User: The target is a globin from Chitinophaga.

Target sequence: MAQKETRVITVVDQKITGLPRGTYALLELYCTDLDCDCRNVYINVINQAFDAPLATISYGWEELAFYKEWMGGDDEMLAEFKGPALTTFATQSQFAQRWLEILTDILNTDVAYVNRLQQHYQLVKTSIKDKQIKK

Starting nanobody, numbered sequentially: QVKLQESGGGLVQPGESLTLSCAVSVRLTDETWYGWYRQAPGKQREMVASINTGGNTVYLDSVKGRFTVSRDNTKNTVKLQMNSLKPEDTAIYYCNARDRDGNEITIYWGQGTQVTVSS

In silico complex, binder last:
């Protein structure tokens, strides 16, 4: 995944957004287990002025029914995994809810970005399979 | 500098209509999404309606059928027609642009315009 495919968000108005002005990278984290068909990404919102991600957001591009069949029954865990949602496993900054709102809007409107997330997921799985074959 | 300026807010009675307008100072990319957001006192800001340069739209479920977003590319304006207004529509309404250039998005906001629907 070259940097040219990493989503970057620039915030220019702190008063209205409640976010520091600057440029934020949306770093994508994917499962590397070849036996896992999770179809999910964790997105870390990164800004160089901060030592830790401002938000960690879980997102699955399939319909809710897919995740219910795949992982079973806990409605709260299912809703978090399907997302977009702030993960309960990560420390979230005071800005995290605002980033969840931004990401939700982008994920609901930007079909090309969602398609790219799926492509990146498959590339990660393929890369791991290739390394196993070479061993 | 990109500037967004809202107009058209005001005080109306339930069931009445308002048209909000947003003037955008420069032409943005063909991949830009323009949106209307609102924030009621004590509540989080929420997207109400959004439209891209191709005419695709997204609406908040509670306003579907009552609100219509539209765009005039030649005048660089975005409008929100709000019909059948209810007291729960009372909020500050903000114009927003997500100016996309490849994988980079710059987010611009207007200053907001007050819409009050009397109860």
């Amino acid at each position: 995944m070259a940097q040219k495919e990493t989503r970057v968000i620039t915030v220019v108005d702190q008063k209205i957004t409640g976010l520091p002005r600057g440029t934020y990278a949306l770093l994508e984290l994917y499962c590397t287990d070849l036996d896992c068909d999770c179809r999910n990404v964790y997105i870390n919102v990164i800004n160089q002025a901060f030592d830790a991600p401002l938000a960690t957001i879980s997102y699955g591009w399939e319909e809710l029914a897919f995740y219910k069949e795949w992982m079973g029954g806990d409605d709260e865990m299912l809703a978090e995994f399907k997302g977009p949602a702030l993960t309960t496993f990560a420390t979230q900054s005071q800005f995290a809810q605002r980033w969840l709102e931004i990401l939700t809007d982008i994920l609901n409107t930007d079909v090309a970005y969602v398609n790219r997330l799926q492509q990146h997921y498959q590339l990660v799985k393929t890369s791991i399979k290739d390394k196993q074959i070479k061993k | 500098q990109v500037k967004l300026q809202e107009s058209g807010g005001g005080l109306v009675q339930p069931g009445e209509s308002l048209t909000l307008s947003c003037a955008v100072s420069v032409r943005l990319t063909d991949e830009t999404w323009y949106g209307w957001y609102r924030q009621a006192p004590g509540k989080q800001r929420e997207m109400v309606a959004s439209i891209n340069t191709g005419g695709n739209t997204v609406y908040l479920d509670s306003v579907k059928g009552r609100f219509t977003v539209s765009r005039d590319n030649t005048k660089n304006t975005v409008k929100l027609q709000m019909n059948s207004l209810k007291p729960e529509d009372t909020a500050i309404y903000y114009c927003n642009a997500r100016d996309r250039d490849g994988n980079e998005i710059t987010i611009y906001w207007g200053q907001g315009t007050q819409v009050t629907v009397s109860s």

All structures and effects of sequence changes here are computed, not measured. Would R100L/N103D outcompete the starting design?

Model: No, it is predicted to lose heavily. In CDR3, R100 forms a salt bridge with target D110 but sits near the like-charged target R7, while N103 hydrogen-bonds to the target's backbone. Leucine cannot keep that bridge, but the variant has no reliable pose, so the cause is unclear. The starting design remains the parent.

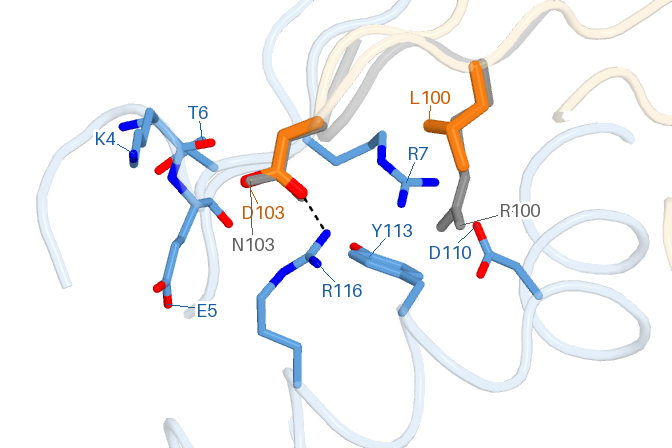
R100L/N103D near target R7, D110 and R116, with old side chains gray, new ones orange and target residues blue. In every panel, a dashed line is a polar contact in that particular model; the discussion ignores those that don't recur across predictions.

User: What is the net effect of G54D/N103D/E104D?

Model: A predicted gain in binding, making this the parent. D103 gives up hydrogen bonds to target K4 and R7 but forms a salt bridge with target R116, which plausibly helps. Position 54 in CDR2 makes no steady contact, and 104 still only grazes target V8. No substitution is isolated, though N103D is evidently tolerable here.

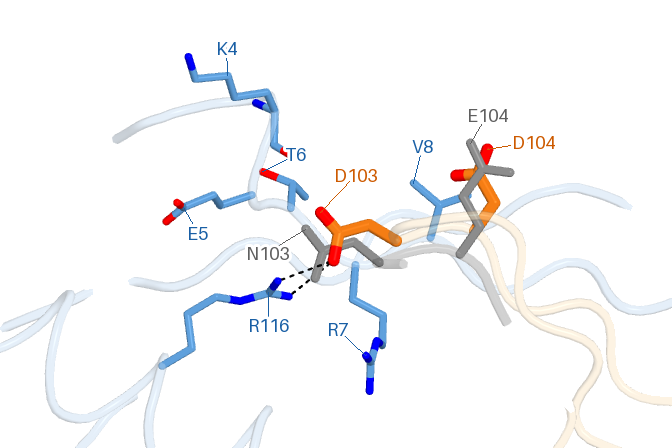
N103D/E104D near target T6, V8 and R116.

User: Characterise the effect of R98H/D104V.

Model: Strongly unfavourable for predicted binding, with no dependable pose. The parent's R98, in CDR3, hydrogen-bonds to target T109 on a helix. Histidine may be too short to reach, though valine at 104 could also contribute.

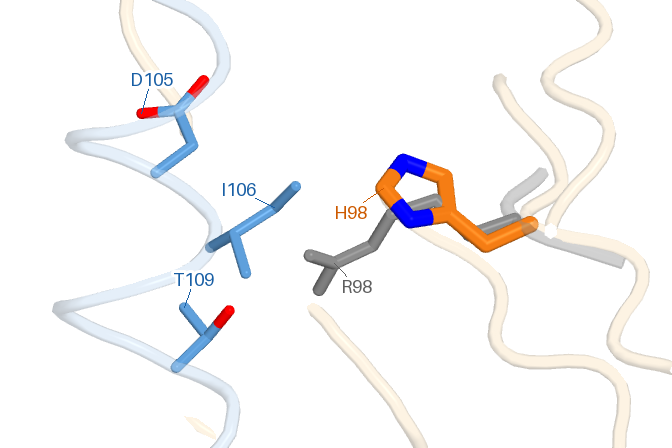
R98H near target D105, I106 and T109.

User: Would V58L/D104M beat the parent?

Model: No, it is expected to fall far behind. V58 in CDR2 rests against target T109, where leucine may crowd the helix, and methionine replaces a small polar residue beside target V8. Without a credible pose, neither can be singled out.

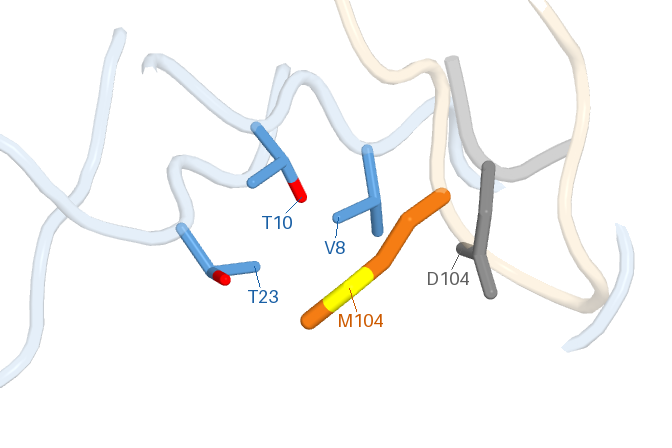
D104M overlaid on the parent's pose, near target V8 and T10.

User: What does T106D/Y108K do to binding overall?

Model: It brings a large predicted loss, and the pose becomes uncertain. Binder T106 and Y108 lie against target T10 and V12. Threonine and tyrosine suit extended strands, so charged replacements may weaken both the packing and CDR3's pairing with the target strand.

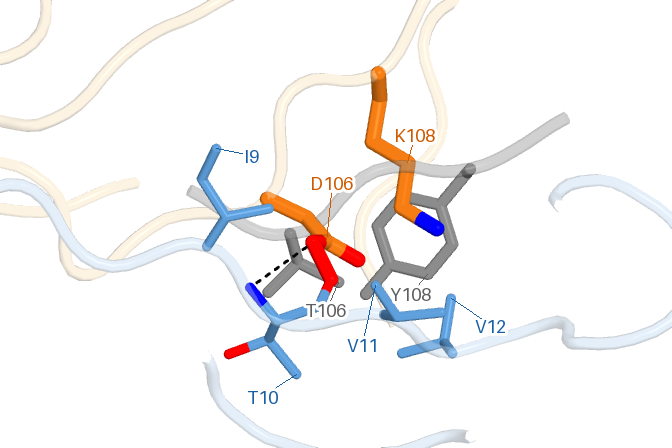
T106D/Y108K near target T10 and V12.

User: How would you characterise S50N/N52D?

Model: Favourable: modelled binding improves, and both CDR2 substitutions carry forward. S50 hardly reaches target T109, whereas the longer asparagine packs against it. Position 52 has no steady contact either way. Binder D103 also gains a salt bridge with target R7, so the benefit may be partly indirect.

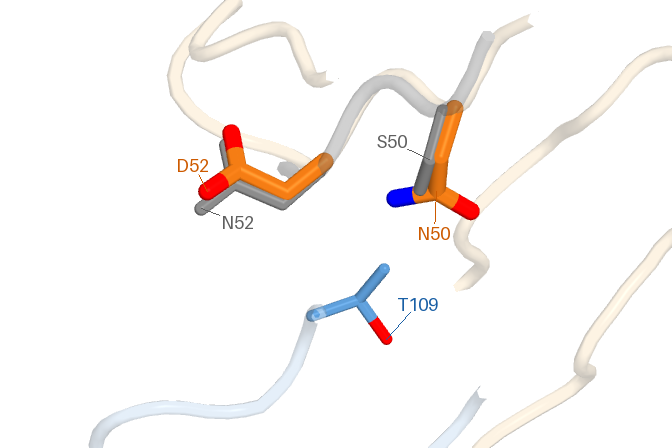
S50N/N52D near target T109.

User: Would D103R/D104R/I107Y outcompete this parent?

Model: No, it is predicted to do far worse, with no settled pose. D103 pairs with target R7 and R116, which would probably repel arginine, and 104 adds another positive charge nearby. Tyrosine may also be too bulky where binder I107 meets target I9.

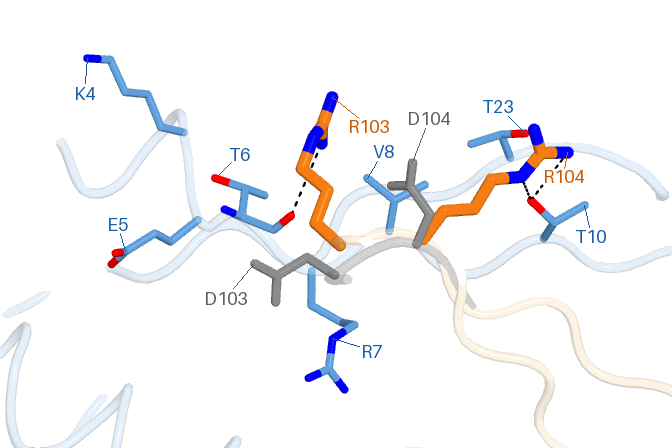
D103R/D104R near target T6, R7 and V8.

User: What is the net result of R98V/D104G/I107S?

Model: A steep loss in computed binding. Valine cannot make R98's hydrogen bond to target T109, serine offers little hydrophobic surface to target I9, and glycine may loosen CDR3. No trustworthy pose emerges to separate these possibilities.

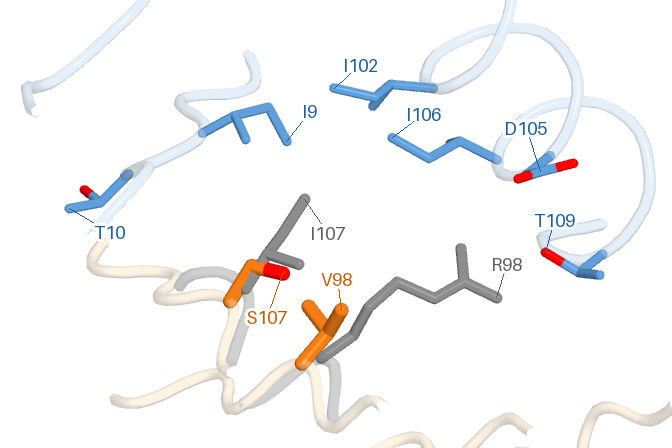
R98V/I107S overlaid on the parent's pose, near target I9 and T109.

User: Characterise D104R/T106G.

Model: Very unfavourable in the prediction, which finds no convincing pose. Glycine removes the side chain lying on target T10 and favours strands poorly. Arginine puts a long, charged group beside target V8. Either could disturb the strand pairing.

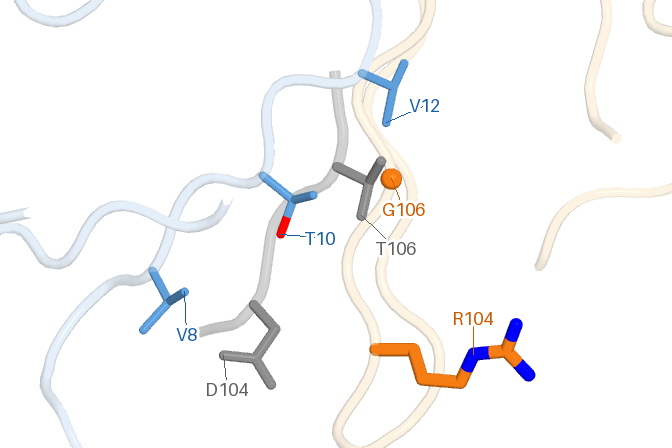
D104R/T106G overlaid on the parent's pose, near target V8 and T10.

User: Would D103V/Y108N win against the parent?

Model: No, it is expected to lose by a wide margin. Valine cannot form D103's salt bridges with target R7 and R116, and asparagine lacks the ring that covers target V12. The pose is unreliable, so both explanations are inferences.

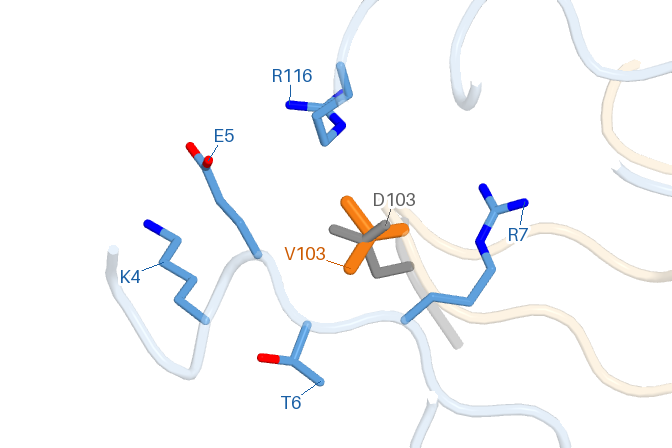
D103V near target R7 and R116.

User: What is the net effect of R100L/D104N?

Model: A predicted gain, so this becomes the parent. L100 sacrifices the salt bridge with target D110 but removes a positive charge near target R7. Unlike the aspartate, N104 packs against target V8 and hydrogen-bonds to target T10. Binder W33 gains a hydrogen bond to target T109's backbone, and binder I107 reaches target I102.

Both R100L and N103D are now present, so their poor showing in the first step apparently depends on the surrounding sequence.

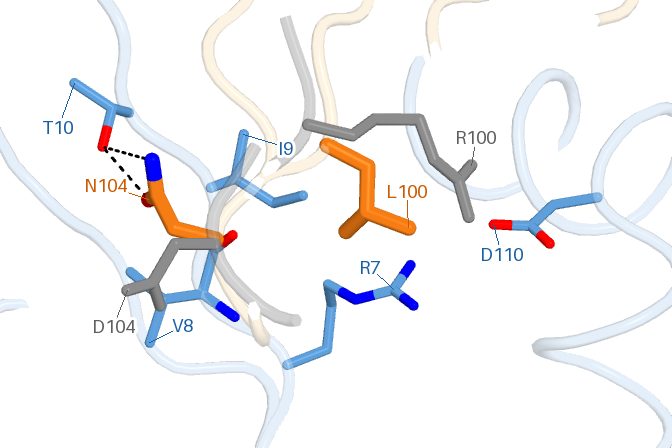
R100L/D104N near target R7, V8, T10 and D110.

User: Characterise the effect of R98N/Y108R.

Model: Highly unfavourable: modelled binding suffers and the nanobody shifts. R98 contacts target I106 and T109, and Y108 covers target V12, but neither replacement holds a steady contact. Binder W33 and Y37 also lose contacts around the helix, suggesting that one or both original residues anchor the pose.

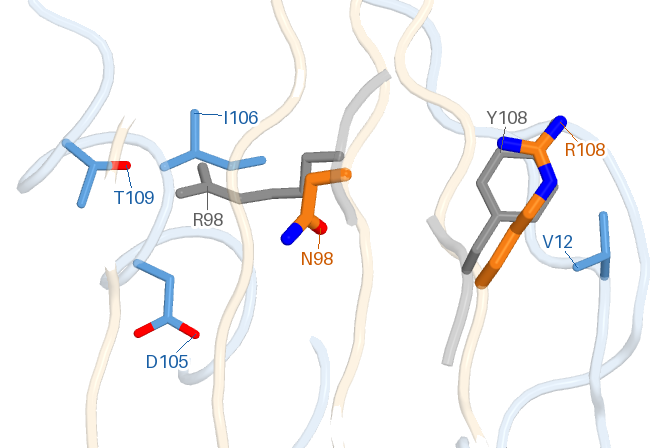
R98N/Y108R near target V12, I106 and T109.

User: Would R98Q/D103H outcompete the parent?

Model: No, it is predicted to trail badly and has no clear pose. Glutamine is shorter than the arginine that reaches target T109, and histidine lacks the negative charge that pairs with target R116. Every R98 replacement so far fares poorly, though always alongside other substitutions.

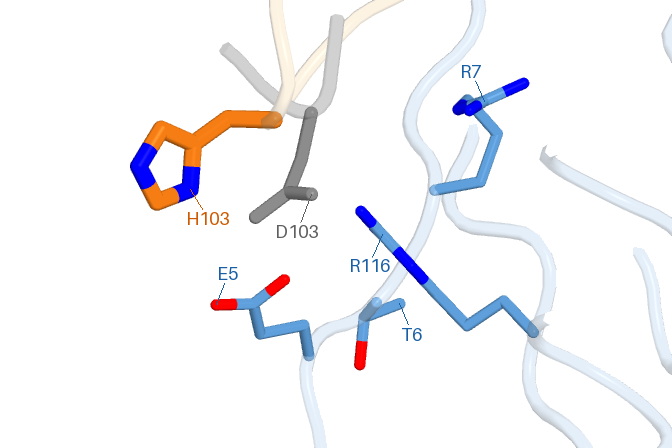
D103H overlaid on the parent's pose, near target R7 and R116.

User: What is the net effect of L100S/I105N?

Model: A large expected loss, with no firm pose. L100 only brushes target R7. Binder I105 packs against target R7 and I9 while pairing its backbone with target V8 and T10. A polar residue at that central position is the likelier problem, though it is not isolated.

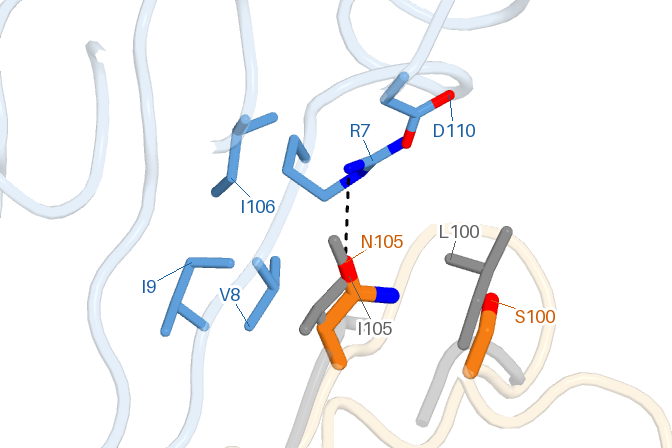
L100S/I105N near target R7, V8 and I9.

User: Characterise N50S/D103N/N104E.

Model: Strongly unfavourable for predicted binding, although many contacts survive. These substitutions restore the starting residues. S50 barely reaches target T109, and N103 trades the salt bridge with target R116 for a hydrogen bond. E104 keeps its predecessor's contacts with target V8 and T10, while binder W33 loses its hydrogen bond and binder I107 loses target I102. These modest changes only partly explain so large a drop.

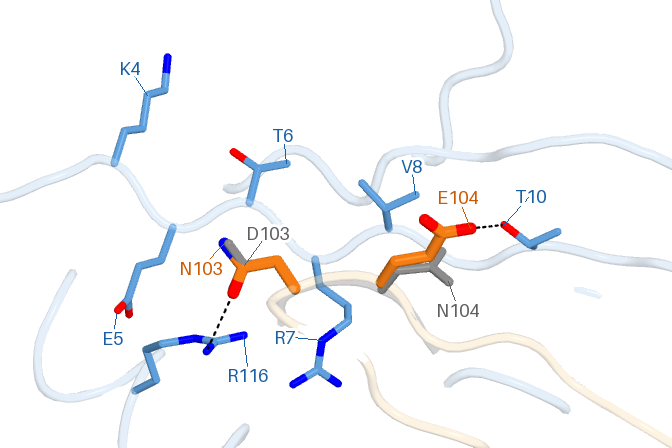
D103N/N104E near target V8, T10 and R116.

User: Which design is best overall, and what does this target want?

Model: The parent from step 11, which carries S50N/N52D/G54D/R100L/N103D/E104N and is predicted to bind far better than the start, with a confidently modelled interface.

Its sequence: QVKLQESGGGLVQPGESLTLSCAVSVRLTDETWYGWYRQAPGKQREMVANIDTDGNTVYLDSVKGRFTVSRDNTKNTVKLQMNSLKPEDTAIYYCNARDLDGDNITIYWGQGTQVTVSS

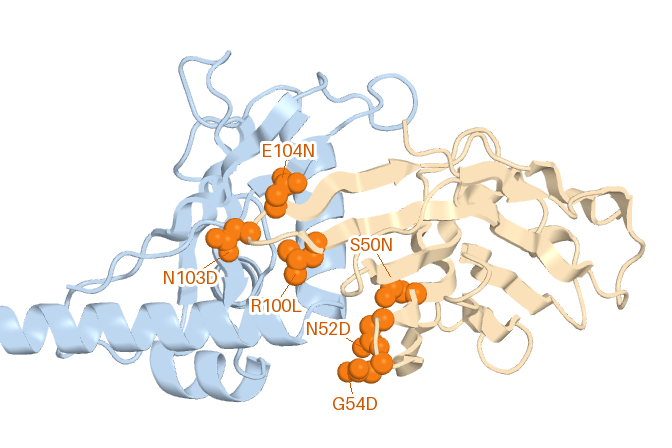
The final complex, with the target pale blue, the binder pale orange and side chains that differ from the start as orange spheres.

The predictions favour a CDR3 that pairs with the target strand at V8 and T10 through the backbones of binder residues 103, 105 and 107. Along it, they favour aspartate at 103 facing target R116, a neutral amide at 104, hydrophobic isoleucines at 105 and 107 against target I9, threonine at 106, and an aromatic ring at 108 over target V12. Leucine can serve at 100, so the bridge to target D110 appears dispensable.

The target helix around D105 and T109 is held by the binder's long R98, polar N50, aromatic W33 and Y37, and hydrophobic M47. Framework R45 and W109 cover target I16.

The predictions disfavour shortening R98, placing positive charge at 103 or 104, and putting glycine or small polar residues in place of the strand's packing side chains. Because substitutions always come in groups, each single-position preference remains an inference.